Mutating a minibinder against the chaperone NapD

The target was the chaperone NapD from Alphaproteobacteria, with this sequence: MSISSLVMHVRPEAIDAVTVALGEFEGVELHAVTEDSRLVVTVDQPDNRKASDTLTRLQGLSGVLNASLIYNYFEPDTDAKEEGDDSL

The starting design was a minibinder of 94 residues: SSKYEELEELLEEFLEEAREEVREFIGWLRERGGGDGEIVEQVEEQFENFEEVAREIFEILADEIDPEEFVRVLEKFFLRFLKILVRLLRRRRQ

In silico complex, binder last:
């Protein structure tokens, strides 16, 4: 489980396109858009790999300049190869 | 700006009410758990994190968002904090 909050900085002319694109991501929600082209976004995913992949894809959207984490809560992935007590 | 001051008051009122709800929740945990100080510490830590997020959101949005919309954003982030609390209870009890 991963619950993340971030700010995306986006080119002003790309705000509408990025907003539409965000709606296509599962577990992604847009909460606010600022006049200086920042988006307050949350990313909730069932595992940390999906969360990492999602964050990478959001940063790769056309017109996105960067994405900065405000907060992240995560739990170890339950589908890991290891079961609890591992001999690493 | 007076909008900034209005949002700041809404933030502080929201956080005080949220803190009171968390205190009630901790009281409920103590009655059920008895000796589980670890879960109480985790709840307190996560509430402190929520407060920090809420204040950062305020600083990002303070000059740009309507008061009603700001409260709705705070409510959504508080709900996500509550989701974390439910996860904490499930992980440690079961």
């Amino acid at each position: 489980m991963s619950i993340s909050s971030l700010v995306m900085h986006v080119r002003p002319e790309a705000i509408d396109a990025v907003t539409v694109a965000l709606g296509e991501f599962e577990g992604v929600e847009l909460h606010a858009v600022t006049e200086d082209s920042r988006l307050v976004v949350t990313v909730d995913q069932p595992d940390n790999r999906k969360a990492s992949d999602t964050l990478t894809r959001l940063q790769g959207l056309s017109g996105v300049l960067n994405a900065s984490l405000i907060y992240n809560y995560f739990e170890p992935d339950t589908d890991a190869k290891e079961e609890g007590d591992d001999s690493l | 700006s007076s909008k900034y001051e209005e949002l700041e008051e809404l933030l502080e009122e929201f956080l005080e009410e949220a803190r009171e709800e968390v205190r009630e929740f901790i009281g409920w945990l103590r009655e059920r758990g008895g000796g589980d100080g670890e879960i109480v510490e985790q709840v307190e830590e996560q509430f402190e994190n929520f407060e920090e997020v809420a204040r950062e959101i305020f600083e990002i949005l303070a000059d740009e968002i309507d008061p009603e919309e700001f409260v709705r954003v705070l409510e959504k982030f508080f709900l996500r904090f509550l989701k974390i609390l439910v996860r904490l209870l499930r992980r440690r009890r079961q």

All structures and binding effects described here were computed rather than measured, and would need to be confirmed by experiment.

The first variant carried the binder mutation I60Q, and what it produced in the prediction was much weaker binding. In the starting design, I60 sat on helix 2, just within reach of target residues V7, T34, R38, V40 and I70. With glutamine there, no reliable bound structure emerged. Since much of this patch is nonpolar, a plausible explanation is that the amide was poorly suited to its surroundings, light as the original contacts had been. The starting sequence remained the working design.

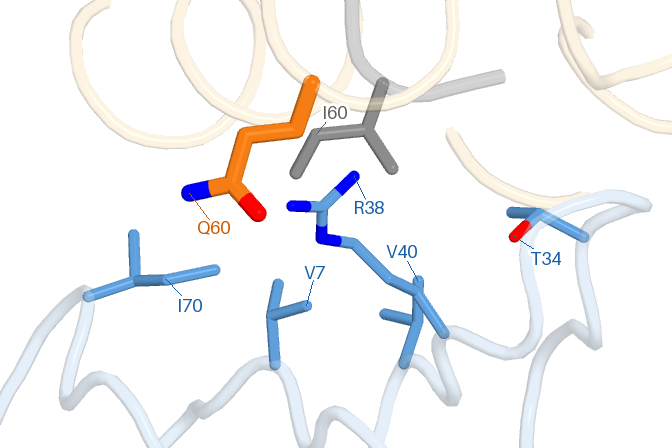
The I60Q site with target residues V7, T34, R38, V40 and I70, showing the old side chain in gray, the new one in orange and the target's residues in blue. Only one of the repeated predictions is pictured each time, with dashes for its possible hydrogen bonds; some don't hold up in repeat predictions, and the text doesn't count them.

The likely effect of R87K, on helix 3, was that binding got weaker. The arginine had rested against M1 and E75 of the target and formed a salt bridge with E75, whereas the lysine variant could not be placed on the target with confidence. Lysine keeps the positive charge, so charge alone did not appear to satisfy this position. The mutation was dropped.

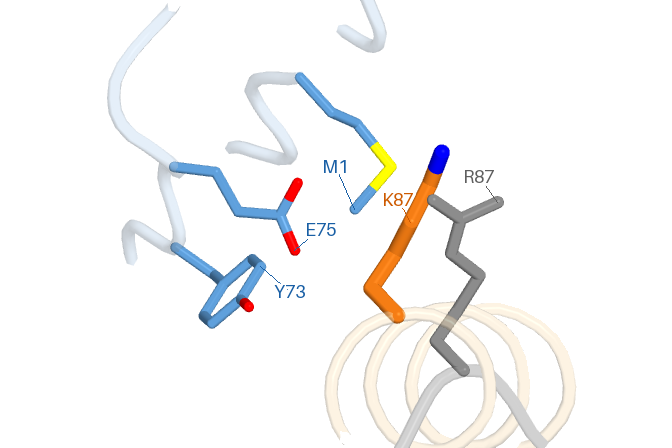
R87K beside target residues M1, Y73 and E75.

Modeling suggested that, with E64H+F77T, the binder lost much of its affinity for the target. E64, in a binder loop, had lain against target T34 and E35 and hydrogen bonded to the E35 backbone, although it was close to the like charge of D36. F77, on helix 3, had covered target strand residues S5, H31, V40 and T42. No dependable complex was obtained, and the loss could not be divided between the two mutations. Neither was kept.

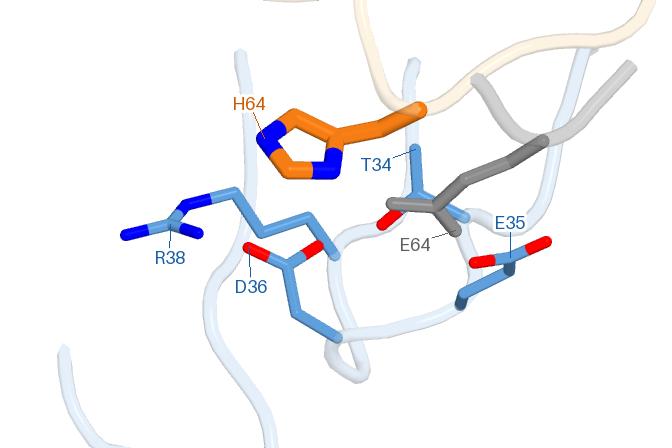
E64H with target residues T34, E35, D36 and R38.

For F77E, the predicted call was greatly reduced binding. The phenylalanine ring had offered a broad, nonpolar face to S5, H31, V40 and T42 of the target. Glutamate offers less surface and carries a charge that is costly to remove from water. Either property could explain the outcome, though the variant gave no trustworthy structure in which to check. The working design kept F77.

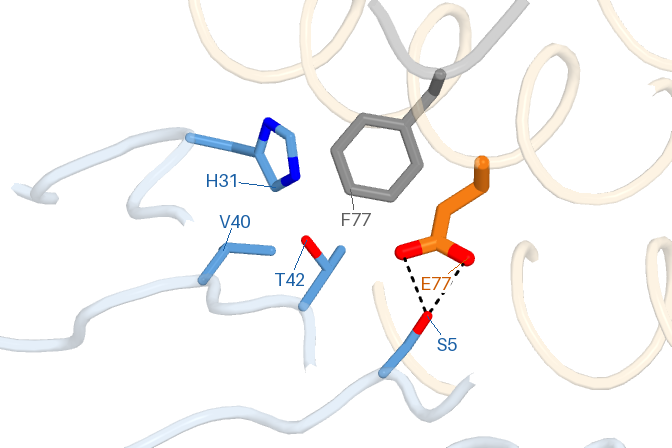
F77E facing target residues S5, H31, V40 and T42.

The computed effect of Q46L on binding was detrimental. Q46, on helix 2, had hydrogen bonded to target Y71 and leaned against target Y73. Leucine is of broadly similar size, but its side chain cannot form hydrogen bonds. The variant's position on the target was uncertain, so the missing polar contact was only an inferred cause. Q46 was retained.

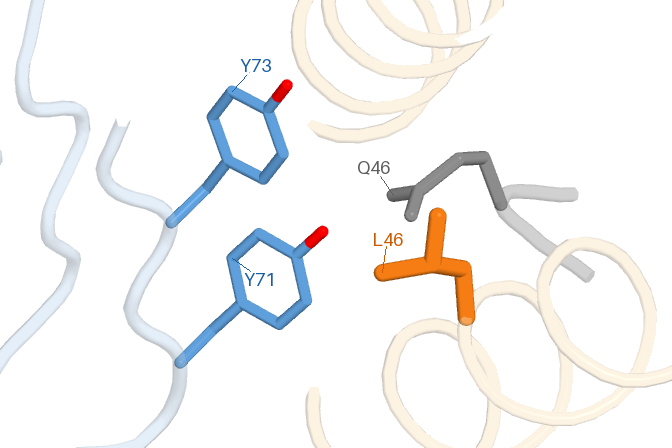
Q46L next to target residues Y71 and Y73.

When Q46M+F77L was applied, contact with the target was expected to weaken sharply. Methionine removed the amide that had bonded to target Y71, while leucine replaced the ring that had spanned target S5, H31, V40 and T42. Both new side chains were hydrophobic, yet no convincing complex formed in the model. Either mutation, or both, could have been responsible, and the pair was discarded.

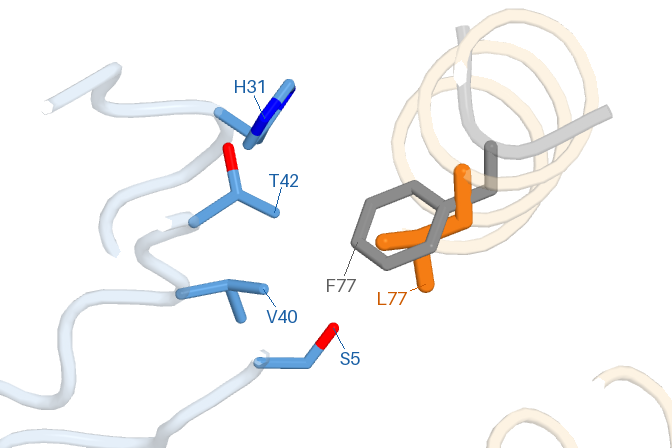
F77L with target residues S5, H31, V40 and T42.

What R80Q+I84M produced was far weaker predicted binding. These positions lie one turn apart on helix 3. R80 had formed a salt bridge with target D44, hydrogen bonded to the backbone of S4 and touched T42, while I84 had fitted against target I3 and Y73. The variant had no well-defined binding mode. Loss of the charge, or the exchange of a branched side chain for a flexible one, may have contributed. The working design was unchanged.

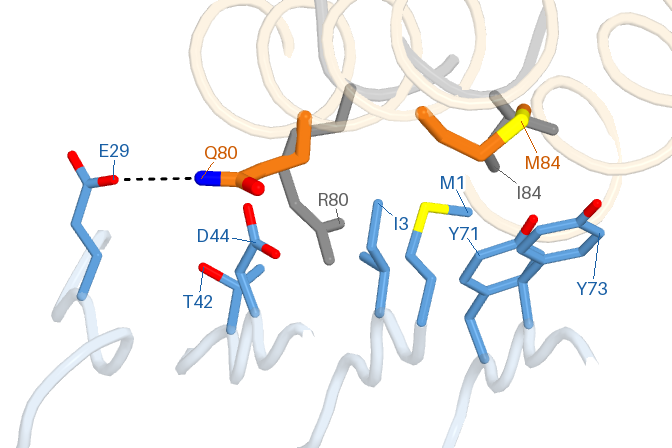
R80Q+I84M among target residues M1, I3, E29, T42, D44, Y71 and Y73.

The likely effect of R87N was that predicted binding got much stronger. Asparagine kept the contact with target M1, gave up the salt bridge with E75 and made a new hydrogen bond to Y73. Elsewhere, binder R90 took up a salt bridge with target E75, and binder K83 lost its bridge to target D44. Read together with R87K, this suggested that a short, neutral amide able to bond to the tyrosine suited the site better than a long, positive side chain, especially when a neighbor could pair with the glutamate. R87N was carried forward into the working design.

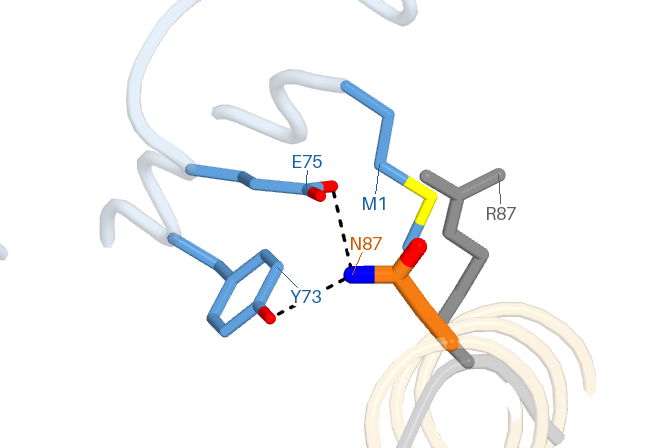
R87N beside target residues M1, Y73 and E75.

Modeling suggested that, with E69R+Q94R, the binder retained about the affinity of the new working design. E69, on helix 3, had only grazed target H31, and its replacement grazed H31 and A32. Q94, at the binder's C terminus, had brushed target E82, whereas R94 found no lasting partner. The added positive charge seemed too peripheral to matter, and neither mutation was adopted.

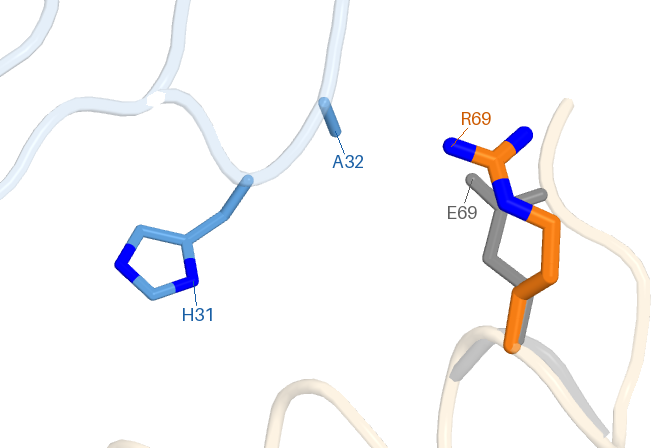
E69R near target residues H31 and A32.

For E64I+I84T, the prediction was a large reduction in binding. Isoleucine at binder position 64 removed a negative charge near target E35 and D36, but also the carboxylate available to bond with the E35 backbone. Threonine at position 84 put a smaller, more polar group where isoleucine had met target M1, I3 and Y73. The resulting complex was too uncertain to interpret, and neither mutation was tested alone. Both were rejected.

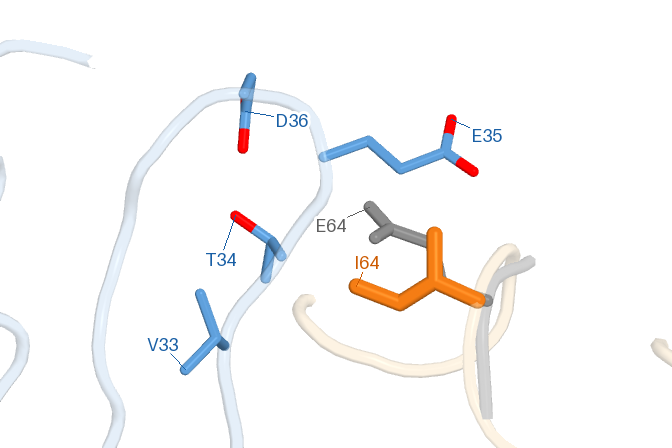
E64I, with the variant laid onto the earlier design's pose, near target residues V33, T34, E35 and D36.

The modeled effect of R80L on binding was unfavorable. In the working design, R80 formed salt bridges with target E29 and D44, hydrogen bonded to T42 and lay against I3. Leucine still touched I3 and T42 but made none of the polar interactions. Binder K83 regained its bridge to target D44 and binder Q46 its contact with target Y73, while binder R90 lost its bridge to target E75. Nonpolar contact apparently could not replace an arginine between two acidic residues, so R80 stayed.

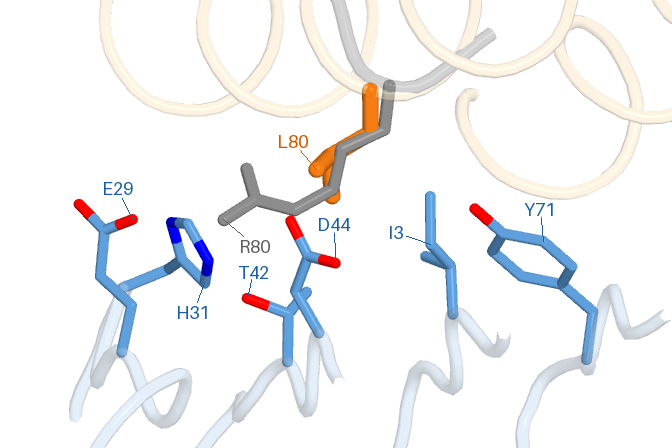
R80L among target residues I3, E29, H31, T42, D44 and Y71.

When V53A was applied, binding was expected to persist essentially unchanged. V53, on helix 2, had touched both I70 and Y71 of the target. The smaller alanine reached only Y71, and binder I84 gained a contact with that same tyrosine. The valine's contact with I70 therefore seemed either dispensable or offset by this adjustment. The working design kept V53.

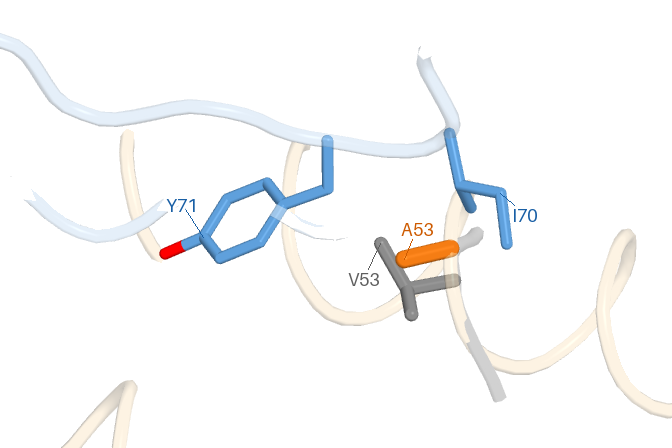
V53A opposite target residues I70 and Y71.

What E20R produced, as far as the prediction could tell, was unaltered binding. Position 20 lies on helix 1 of the binder, and neither glutamate nor arginine made any sustained contact with the target. Even a charge reversal appeared to count for little away from the interface. The mutation was not carried forward.

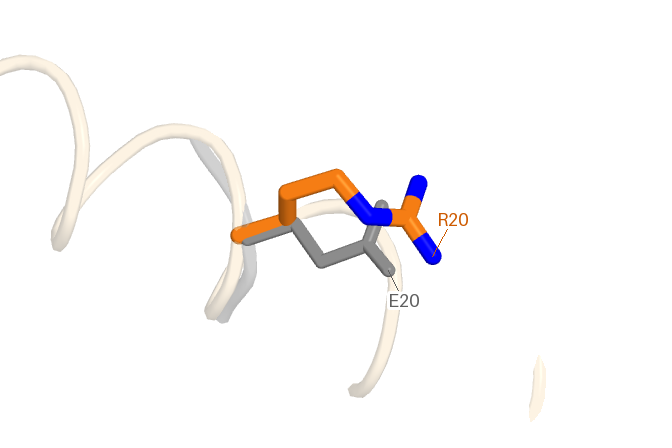
E20R, with no target residue close enough to be drawn.

The likely effect of F77L+L88T was that binding got much weaker. On helix 3, F77 had been seated against target S5, H31, V40 and T42, while L88 had made only glancing contact with target Y73. The variant could not be positioned reliably. Its resemblance to the earlier variants lacking a ring at position 77 cast suspicion on F77L, but that mutation was never isolated, and L88T may have contributed. Both were set aside.

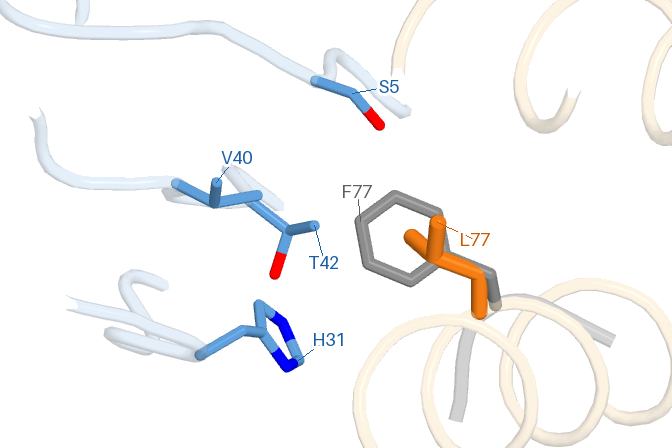
F77L against target residues S5, H31, V40 and T42.

Modeling suggested that, with V53M, the binder kept roughly the same affinity. Methionine touched target I70 and Y71, as valine had. Binder I84 again picked up a contact with target Y71, and binder K76 no longer lay closely against target E29. With alanine, valine and methionine all faring alike, position 53 seemed tolerant of nonpolar side chains of quite different sizes. Valine was left in place.

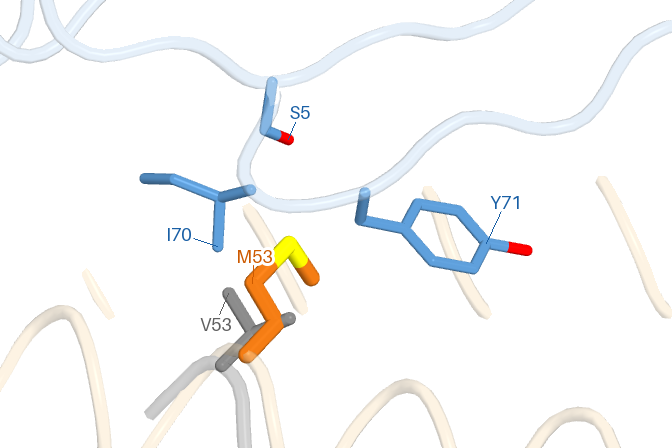
V53M with target residues S5, I70 and Y71.

For Q46M alone, the predicted call was sharply reduced binding. In the working design, Q46 hydrogen bonded to target Y71. Methionine has a similar reach but is a poor hydrogen-bonding partner, and no credible bound arrangement was found. Leucine had also been unfavorable here in the starting design, so the simplest inference was that this position depended on its amide. Q46 was again retained.

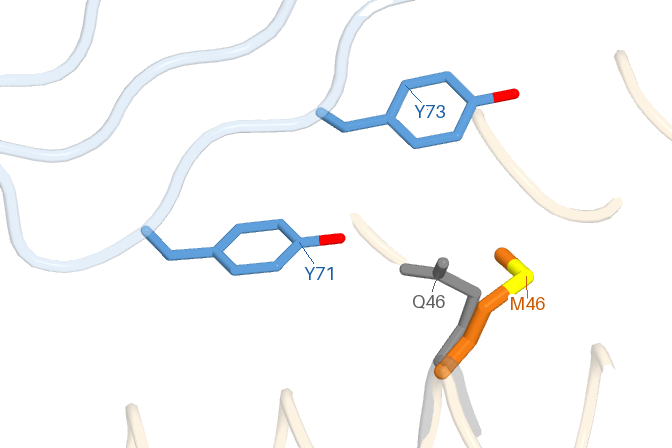
Q46M, with the variant laid onto the earlier design's pose, beside target residues Y71 and Y73.

The computed effect of D66S+F77Y on binding was favorable. Binder position 66, in a loop, had no persistent target contact before or after. Y77 kept a ring against target S5, H31 and T42, lost the contact with V40 and added a hydrogen bond to S5. Binder Q46, I57 and I84 gained contacts with target Y73, I70 and Y71, respectively, while binder E64 eased away from target E35 but kept its backbone hydrogen bond. Tyrosine's hydroxyl offered a reasonable explanation for the gain, although an indirect contribution from D66S could not be excluded. Both mutations entered the working design.

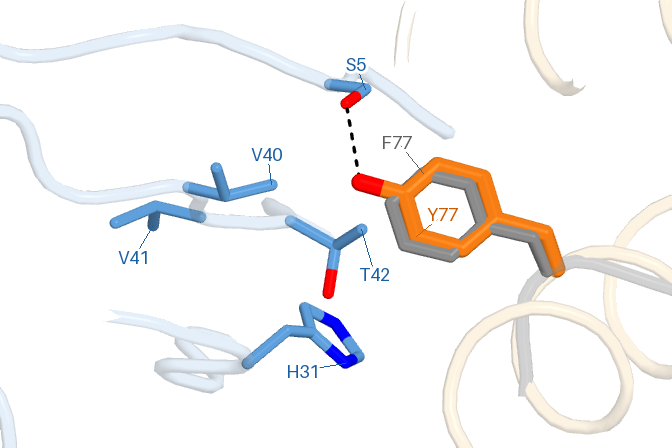
F77Y with target residues S5, H31, V40, V41 and T42.

The best design overall was D66S+F77Y+R87N, which had a confidently modeled interface and was predicted to bind far better than the starting design: SSKYEELEELLEEFLEEAREEVREFIGWLRERGGGDGEIVEQVEEQFENFEEVAREIFEILADEISPEEFVRVLEKYFLRFLKILVNLLRRRRQ

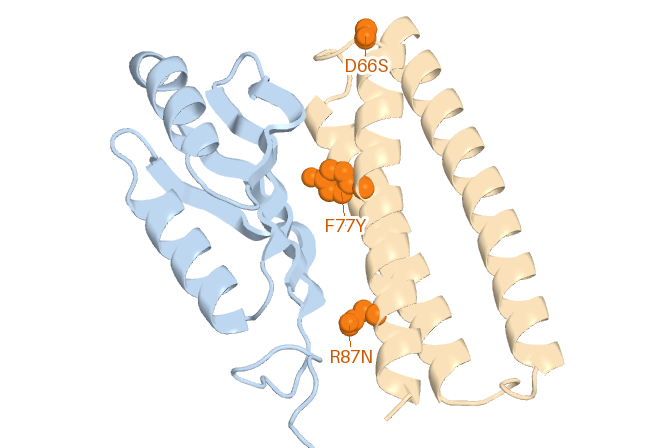
The whole final complex, with the target in pale blue, the binder in pale orange and the side chains changed by D66S+F77Y+R87N as orange spheres.

Taken together, the predictions favored a binder that laid helices 2 and 3 across the strands of NapD and combined nonpolar contact with well-placed polar groups. At binder position 77 they favored an aromatic ring over target S5, H31 and T42, with tyrosine in the best design. They preferred glutamine at 46 to bond with target Y71, arginine at 80 to pair with target E29 and D44, and asparagine at 87, which in the final complex bonded to target Y73 and E75.

Around these positions, binder I57, L61 and I84 supplied nonpolar contact, binder E64 bonded to the target backbone, and binder K76 and R91 formed salt bridges with target E29 and E75, respectively, though none of these was tested individually. The predictions argued against glutamine in place of I60, leucine or methionine at 46, leucine at 80, lysine at 87 and glutamate at 77. Every paired variant that removed the ring at 77 or replaced E64 or I84 also fared much worse. Binder positions 20, 53, 69 and 94 tolerated the substitutions tried but offered no predicted gain.